# Substitutions in a nanobody directed against coproporphyrinogen oxidase

The starting design is a 116-residue nanobody modelled against the β-strands and neighbouring loops of a bacterial coproporphyrinogen oxidase, an enzyme of heme biosynthesis.

Target sequence: MKPDAHHVKQFLLRLQDDICQTLSAVDGANFVEDSWRREAGGGGRSRVLRNGGIFEQAGVNFSHVHGDAMPASATAHRPELAGRSFEAMGVSLVVHPHNPYIPTSHANVRFFIAEKPGADPVWWFGGGFDLTPYYGFEEDAVHWHRTARDLCQPFGDDVYPRYKKWCDDYFFLKHRNEQRGIGGLFFDDLNTPDFDHCFAFMQAVGNGYTEAYLPIGRTTQSYGLGRAGA

Starting nanobody: EVQLVESGGGLVQAGGSLRLSCAASGSIDFIENVGWYRQAPGKQRVVVASISFVSYTIYSNSVKGRFTISRDNAKNTVYLQMNSLKPEDTAVYYCWLDWAMAIPYWGQGTQVTVSS

Computed backbone of the complex, before any changes:
């Protein structure tokens, strides 16, 4: 199937809307939107919630950049991209609650495509999500990883173990021998077996974030600050 | 072509302070996530701090409480205030960003040397 950047963009905009609406419904406060444009091509739509009922800060950003040619610095490790036009788009988010017993979470999903006349496009998906508790609770880790496993299952038995391990390895290298959280999913360079499969997976990851995260917040809110086993 | 230009490195005694700056040049007008990595001689490049588009910050445990990252979105510039410097902070410090959330991009690095 031919890559369809327009359909990816429409999904990402809807995903941003859905996540913001869901987070606002739980928190009670609204996001403030700031749209911006990139002079070289593209723009974005940032949404920020500050000092809400549950969330100290939450940000959900959509970005879409494009250009007529890849910068040379961006192609240093991917020479097949040199001279191609490109588009890159994605949703990224961070949620930081007031209550230290509710973990911080991050997520992103993204799509990249580069083209030149007469050649097949070069494209891939990437993304994931992770959970960083200040105080760790076993039930949070179980729910988080069970949700991650379940969303991966339709895509193959090896998908969750692989992307969980990649997430673990990624955070180990990023924090240099320090574990910062309980991991999650991380994937990149995803372009096999075809566009429709890869796009469906990215959608499952993006749509799965609120299912993975929100029960953790609701459980902690029910227990208050005095969670058993903290 | 986009360039990241670091400045502010140098030699400082233990307990001292330095302020690093990273200015993006060229056509990039937004930075979703930016930060600093460092590489000590013979070691892998590791994260020091990052800051998101909503000013949420992440610090490695080794620098938390001593270093402060900030960004000026209007100038496409990120800063790292480094206080209470220790000899183990000696490294080349690299500015980075995730260009279009898909491609990491690095500056040339600036040397920080902390003498005992």
């Amino acid at each position: 199937m031919k890559p369809d950047a327009h359909h990816v963009k429409q999904f990402l905009l809807r995903l941003q809307d859905d996540i913001c609406q869901t987070l606002s419904a739980v928190d009670g406060a609204n996001f403030v939107e700031d749209s911006w444009r990139r002079e070289a091509g593209g723009g974005g739509r940032s949404r920020v919630l500050r000092n809400g009922g549950i969330f100290e800060q939450a940000g959900v950003n959509f970005s879409h950049v494009h250009g007529d040619a890849m910068p040379a610095s961006a192609t240093a490790h991917r020479p097949e991209l040199a001279g191609r036009s490109f588009e890159a788009m994605g949703v990224s988010l961070v949620v930081h609650p007031h209550n230290p017993y509710i973990p911080t979470s991050h997520a992103n999903v993204r799509f990249f495509i580069a083209e030149k006349p007469g050649a097949d496009p070069v494209w891939w998906f990437g993304g994931g999500f992770d959970l960083t508790p200040y105080y760790g609770f076993e039930e949070d880790a179980v729910h988080w990883h069970r949700t991650a496993r379940d969303l991966c299952q339709p895509f193959g038995d090896d998908v969750y173990p692989r992307y969980k391990k990649w997430c673990d390895d990624y955070f180990f290298l990023k924090h240099r021998n320090e574990q910062r959280g309980i991991g999650g999913l991380f994937f990149d360079d995803l372009n096999t077996p075809d566009f429709d499969h890869c796009f469906a997976f990215m959608q499952a990851v993006g749509n799965g974030y609120t299912e993975a995260y929100l029960p953790i917040g609701r459980t902690t809110q029910s227990y208050g600050l005095g969670r058993a086993g903290a | 072509e986009v360039q990241l230009v670091e400045s502010g490195g140098g030699l400082v005694q233990a307990g001292g302070s330095l302020r690093l700056s990273c200015a993006a040049s060229g056509s990039i007008d937004f930075i979703e996530n930016v930060g600093w990595y460092r590489q000590a001689p013979g070691k892998q490049r590791v994260v020091v701090a990052s800051i998101s588009f909503v000013s949420y910050t992440i610090y490695s445990n080794s620098v938390k409480g001593r270093f402060t990252i900030s960004r000026d979105n209007a100038k496409n510039t990120v800063y790292l205030q480094m206080n209470s410097l220790k000899p183990e902070d000696t490294a080349v410090y690299y500015c980075w960003l995730d260009w279009a959330m898909a491609i990491p991009y690095w500056g040339q690095g600036t040397q920080v040397t902390v003498s005992s």

Residues are numbered sequentially along each chain, without an antibody numbering scheme. All structures and effects described here come from computation, and none has been measured.

In CDR1, the binder's Phe30 rests against target Trp36, Arg38 and Val65, and its Glu32 hydrogen-bonds to target Ser92. In CDR2, Phe53 lies over target Gly59 and Asn61, Val54 meets target Val48, and Tyr56 covers target Val94, His96, Thr104 and His106. CDR3 brings Trp99 to target Pro71 and Phe86, and both Ala102 and Ile103 to target Phe112.

Every substitution is made in the nanobody. Each step is compared with the parent sequence, meaning the best design up to that point.

## Step 1: Phe53His

Phe53His is predicted to weaken binding. The phenyl ring lies across target Gly59 and Asn61, where the absence of a glycine side chain leaves room for a flat group. Histidine is also flat, but smaller and more polar, and probably covers this patch less well. The variant cannot be placed reliably on the target, and Phe53 stays.

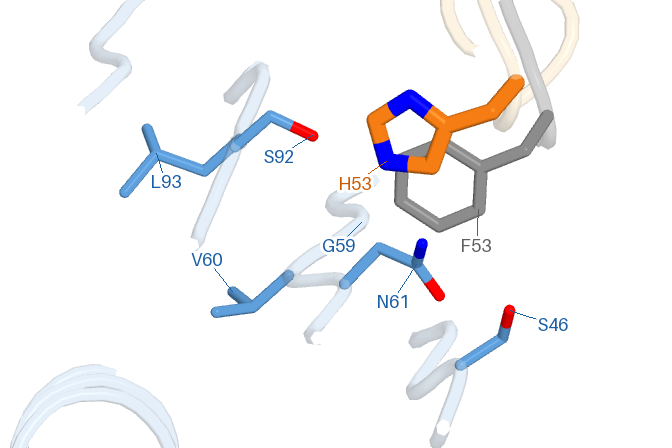
Phe53His beside target Gly59, Asn61 and Ser92, with the old side chain gray, the new one orange and target residues blue. Only one of the repeated predictions is pictured each time, with dashes for its possible hydrogen bonds; only those that persist from model to model count as bonds in the text.

## Step 2: Tyr56Leu

With Tyr56Leu, predicted affinity is essentially unchanged. Leucine keeps the contact with target His96 and makes a backbone hydrogen bond to target Gln57, but gives up target Val94, Thr104 and His106. The binder's Trp99 also leaves target Pro71. The aromatic ring thus appears dispensable when another hydrophobic group replaces it. Without a gain, the parent keeps tyrosine.

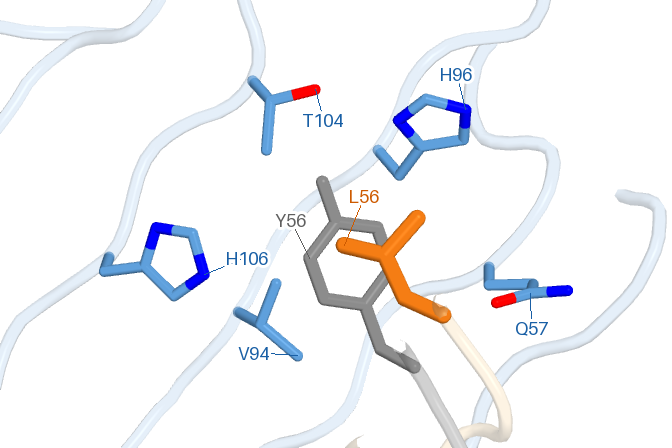
Tyr56Leu with target Gln57, Val94, His96, Thr104 and His106.

## Step 3: Ser27Ala

Ser27Ala ranks level with the parent sequence. Serine has no persistent partner, whereas alanine forms a backbone hydrogen bond to target Arg38. The binder also gains contacts from Asp29 to target Arg38 and from Val47 to target His175, while its Asn61 loses target Glu178. These changes may offset one another, and Ser27 is retained.

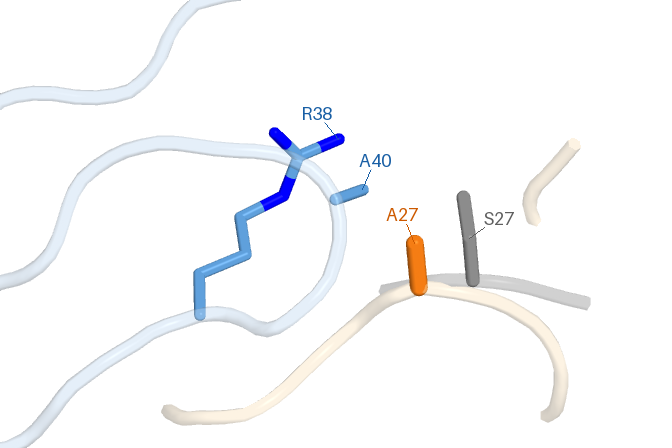
Ser27Ala near target Arg38 and Ala40.

## Step 4: Ala100Val

Predicted affinity rises with Ala100Val. Alanine only grazes target Val65 and Ala88, and valine lightly touches target Ser63, Met89, Asn108 and Arg110. The nanobody shifts, bringing its Tyr105 against target Pro71 and taking its Met101 off target Gly90. The branched side chain may seat CDR3 better on the strands, although its own contacts are too light to explain the gain. Val100 enters the parent sequence.

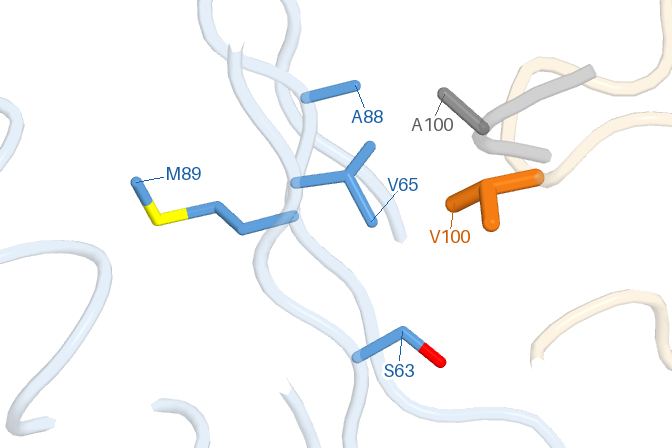
Ala100Val with target Ser63, Val65, Ala88 and Met89.

## Step 5: Tyr56Lys/Tyr59Trp/Asp98Ile

Tyr56Lys/Tyr59Trp/Asp98Ile ranks far worse, and no dependable binding orientation emerges. In the parent, Tyr56 leans on target His96, Tyr59 brushes target Glu178, and Asp98 sits at the edge of target Tyr170 and Lys174. The variant adds a positive charge, enlarges a ring and removes a negative charge all at once, so the cause cannot be singled out. It is discarded.

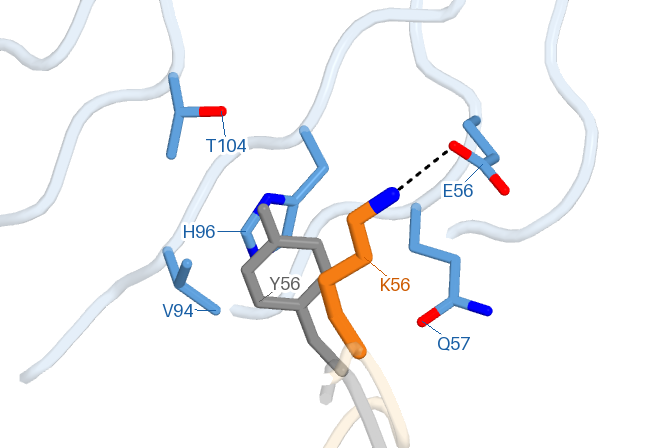
Tyr56Lys with target Gln57, Val94 and His96.

## Step 6: Ala102Asp

Ala102Asp leaves predicted affinity about where it was. Alanine hardly reaches target Arg110, while aspartate lies against it and forms a salt bridge. Charged groups must shed water to pair, and that cost may cancel the attraction. The parent keeps Ala102.

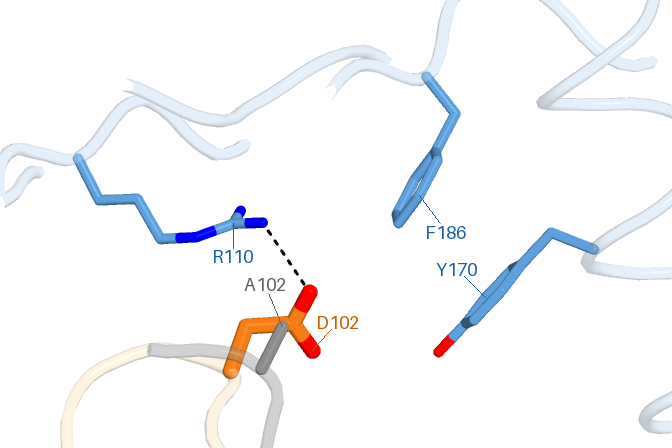
Ala102Asp with target Arg110, Tyr170 and Phe186.

## Step 7: Ser52Thr/Tyr56Gly/Tyr105Gly

Ser52Thr/Tyr56Gly/Tyr105Gly is predicted to bind much more weakly, and its position on the target is uncertain. The glycines remove the rings that meet target His96 and Pro71, while threonine adds a methyl group at a position close to target Val94. Lost packing and a looser backbone are plausible causes, but their shares are unknown. None of the three is kept.

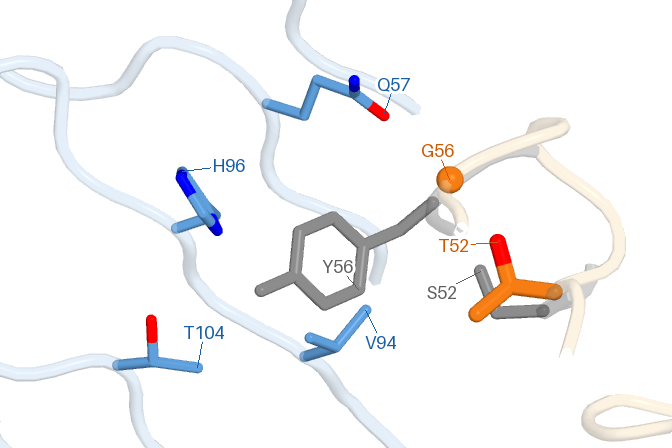
Tyr56Gly and Ser52Thr, laid onto the parent's pose, near target Gln57, Val94, His96 and Thr104.

## Step 8: Val54Ile/Tyr56Pro/Tyr59Trp/Ala102Ser

For Val54Ile/Tyr56Pro/Tyr59Trp/Ala102Ser, predicted affinity falls sharply. The parent's Val54 touches target Val48 and makes a backbone hydrogen bond to target Arg50. Extra bulk there, or a rigid proline replacing the ring at target His96, could distort CDR2. Positions 59 and 102 have only marginal contacts to lose. No trustworthy model of the complex is available to test this reading, and the parent stands.

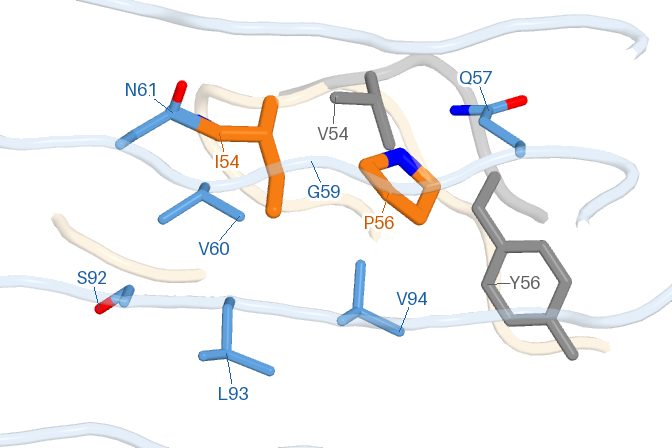
Val54Ile and Tyr56Pro with target Gln57, Gly59, Asn61 and Val94.

## Step 9: Asp98Asn

Asp98Asn ranks far worse and has no well-defined placement. Asparagine preserves the size of aspartate but removes its charge. The parent's light contacts with target Tyr170 and Lys174 do not account for so large an effect. The carboxylate may attract the lysine at a distance or help to shape CDR3. Asp98 remains.

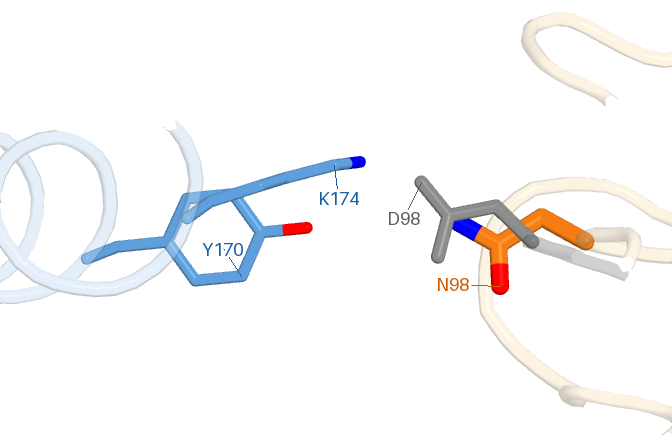
Asp98Asn near target Tyr170 and Lys174.

## Step 10: Val54Trp/Tyr59Lys/Ala102Tyr

Predicted affinity is lower for Val54Trp/Tyr59Lys/Ala102Tyr, which also lacks a reliable orientation. Large rings replace small side chains beside target Val48 and Arg110 and may crowd them. Lysine could in principle pair with target Glu178, but any such benefit is hidden in the combination. The parent is unchanged.

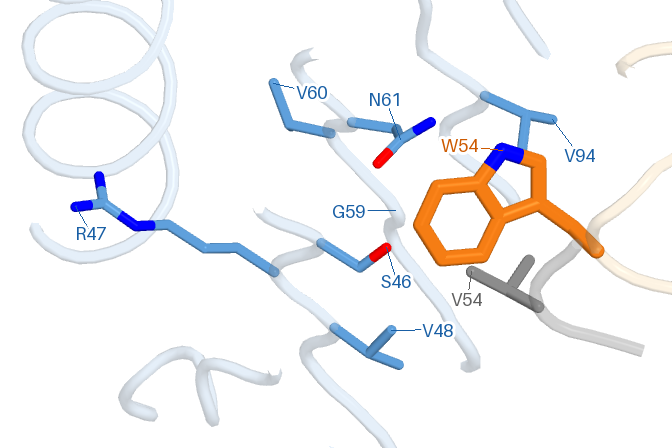
Val54Trp with target Ser46, Val48, Gly59 and Val94.

## Step 11: Phe53Pro

Phe53Pro is predicted to weaken binding greatly, leaving the docking unresolved. Proline removes the ring that spans target Gly59, Val60 and Asn61, and also constrains the backbone. Together with the histidine result, this suggests that the site favors a broad, nonpolar face. Phenylalanine stays.

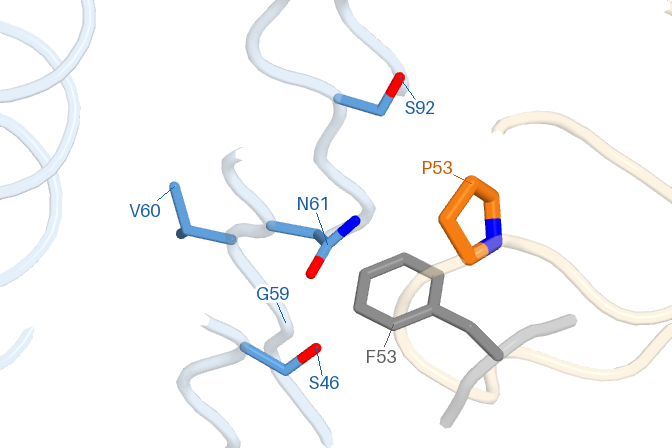
Phe53Pro over target Gly59, Val60 and Asn61.

## Step 12: Asp98Phe

With Asp98Phe, predicted affinity is far lower and no convincing complex forms. A ring might seem a suitable neighbor for target Tyr170, but it offers no charge to target Lys174. Since both a similar-sized amide and a large hydrophobe fare badly, loss of the carboxylate is the simplest shared explanation. The substitution is dropped.

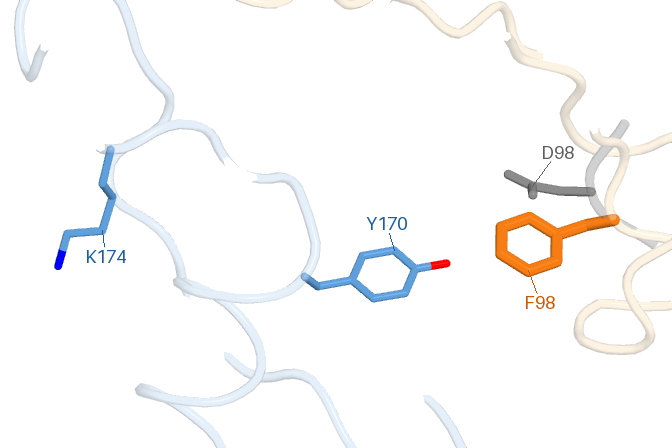
Asp98Phe near target Tyr170 and Lys174.

## Step 13: Val54Ile/Tyr56Leu/Asp98Thr/Val100Lys

Val54Ile/Tyr56Leu/Asp98Thr/Val100Lys ranks far worse, with no secure position on the target. Leu56 was tolerated alone in step 2, which points toward the other changes. Thr98 removes the carboxylate, Lys100 introduces positive charge near target Arg110, and Ile54 adds bulk at target Val48. Any of these could contribute, and the set is rejected.

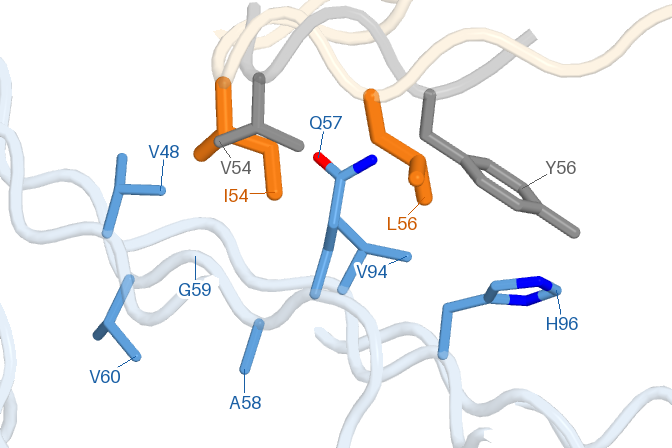
Val54Ile and Tyr56Leu with target Val48, Gln57, Val94 and His96.

## Step 14: Phe30Gly

Phe30Gly is predicted to bind more tightly. It gives up ring contacts with target Trp36 and Arg38 and forms a backbone hydrogen bond to target Asn61. In CDR2, Phe53 gains target Ser46 and the Tyr56 backbone bonds to target Gln57, although the binder's Asp29 now approaches the like-charged target Asp34. A smaller, more flexible residue probably lets the loops settle closer to the strands. Gly30 is carried forward.

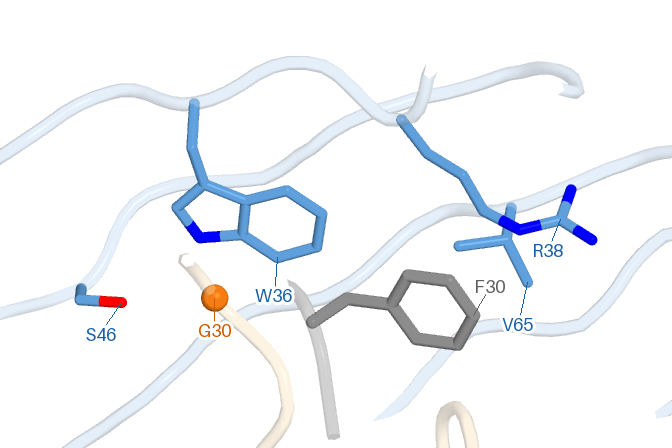
Phe30Gly with target Trp36, Arg38, Ser46 and Val65.

## Step 15: Ser55Asp/Ile58Lys/Ala102Asp/Ile103Leu

Ser55Asp/Ile58Lys/Ala102Asp/Ile103Leu is predicted to strengthen binding. Asp55 turns a slight contact with target Arg50 into a salt bridge. Asp102 pairs with target Arg110, despite lying near target Asp188. Leu103 keeps target Pro71 and Phe86 and adds target Phe112, while Lys58 trades packing against target Arg180 for a light touch on target Glu178.

Elsewhere, the binder gains hydrogen bonds to target Ser63 and Ser92 and loses backbone bonds to target Asn61 and Lys174. Charge pairing and a fuller hydrophobic fit may both help, but no single substitution can be credited, and Ala102Asp alone was neutral in step 6. All four join the parent sequence.

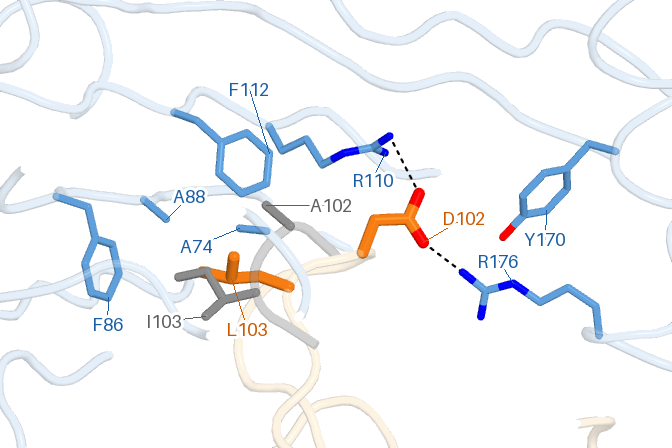
Ile103Leu and Ala102Asp with target Phe86, Arg110 and Phe112.

## Step 16: Glu32Asp/Ser52Asp/Met101Gly

Predicted affinity is higher with Glu32Asp/Ser52Asp/Met101Gly. The shorter Asp32 keeps the hydrogen bond to target Ser92 but not the one to target Asn61. Asp52 just reaches target Val94 and His96, where serine had no steady partner. Gly101 surrenders methionine's packing against target Asn108, Arg110 and Tyr170.

The binder's Val100 moves off target Arg110 and Phe112 and forms a backbone hydrogen bond to target Asn108. Closer backbone approach may outweigh the lost packing, though the three effects are not separated. All are retained.

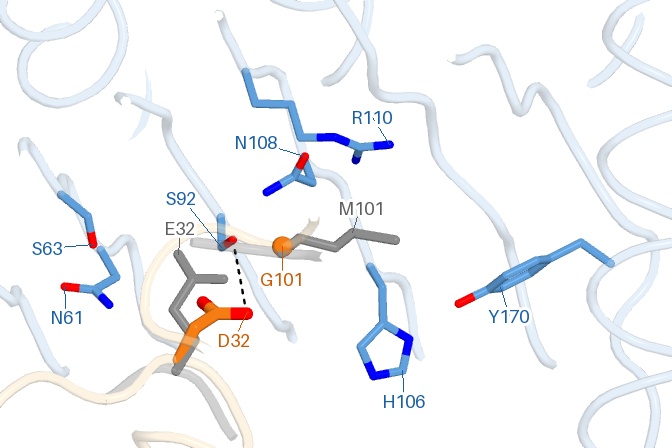
Met101Gly and Glu32Asp with target Asn61, Ser92, Asn108, Arg110 and Tyr170.

## Step 17: Pro104Glu

Pro104Glu ranks better and is adopted. Proline's backbone hydrogen bond to target Ser73 disappears, and glutamate only skims target Pro71 and Ser73, so local contacts do not explain the gain. Farther away, the binder's Asp52 settles against target Val94 and hydrogen-bonds to target His96, and its Val46 meets target Arg176. Its Trp99 loses target Ser63 and Val65, and its Asn61 loses a bond to target Asn177. Releasing the proline constraint may allow this rearrangement.

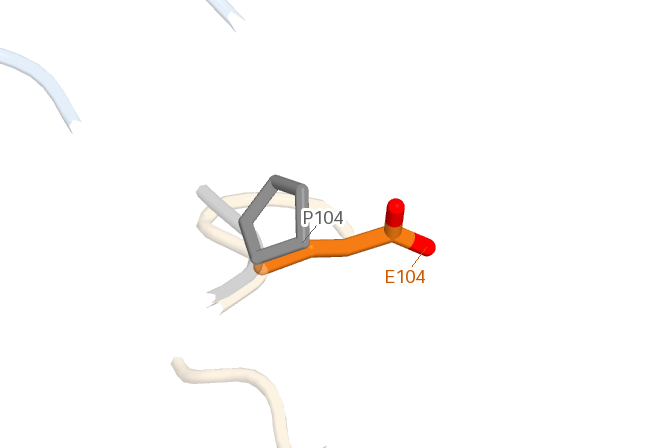
Pro104Glu, with no target residue close enough to be drawn.

## What the target asks of a binder

The best design is the product of step 17. It ranks far better than the start, and its interface is predicted with confidence.

Final nanobody: EVQLVESGGGLVQAGGSLRLSCAASGSIDGIDNVGWYRQAPGKQRVVVASIDFVDYTKYSNSVKGRFTISRDNAKNTVYLQMNSLKPEDTAVYYCWLDWVGDLEYWGQGTQVTVSS

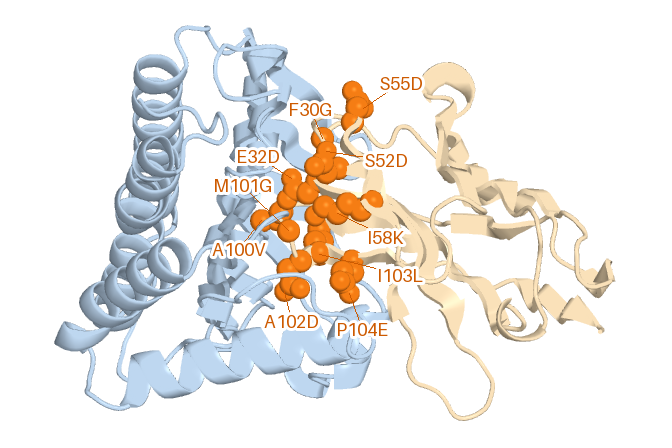
The final complex, with the target pale blue, the binder pale orange and the side chains that differ from the start as orange spheres.

The predictions favor a hydrophobic CDR2 core, with binder Phe53 across target Gly59 to Asn61 and a compact Val54 against target Val48 and Val94. Binder position 56, beside target His96, accepts tyrosine or leucine. In CDR3, Val100 fits against target Ala88 and Met89, and Leu103 against target Pro71, Phe86 and Phe112. Trp99 now rests on target Trp36 and Arg38, and Tyr105 on target Pro71.

Acidic side chains accompany this core. Binder Asp55 and Asp102 pair with target Arg50 and Arg110, while Asp32 and Asp52 hydrogen-bond to target Ser92 and His96. These four were adopted in groups, so their individual value is uncertain. Single substitutions give firmer support for glycine at binder position 30, valine at 100, glutamate rather than proline at 104, and keeping Asp98 despite its slight contacts.

The predictions argue against replacing Phe53 with a polar ring or proline, and against removing the charge at 98. Larger residues at 54, and glycine, proline or lysine at 56, also merit caution, although they were tested only in combination.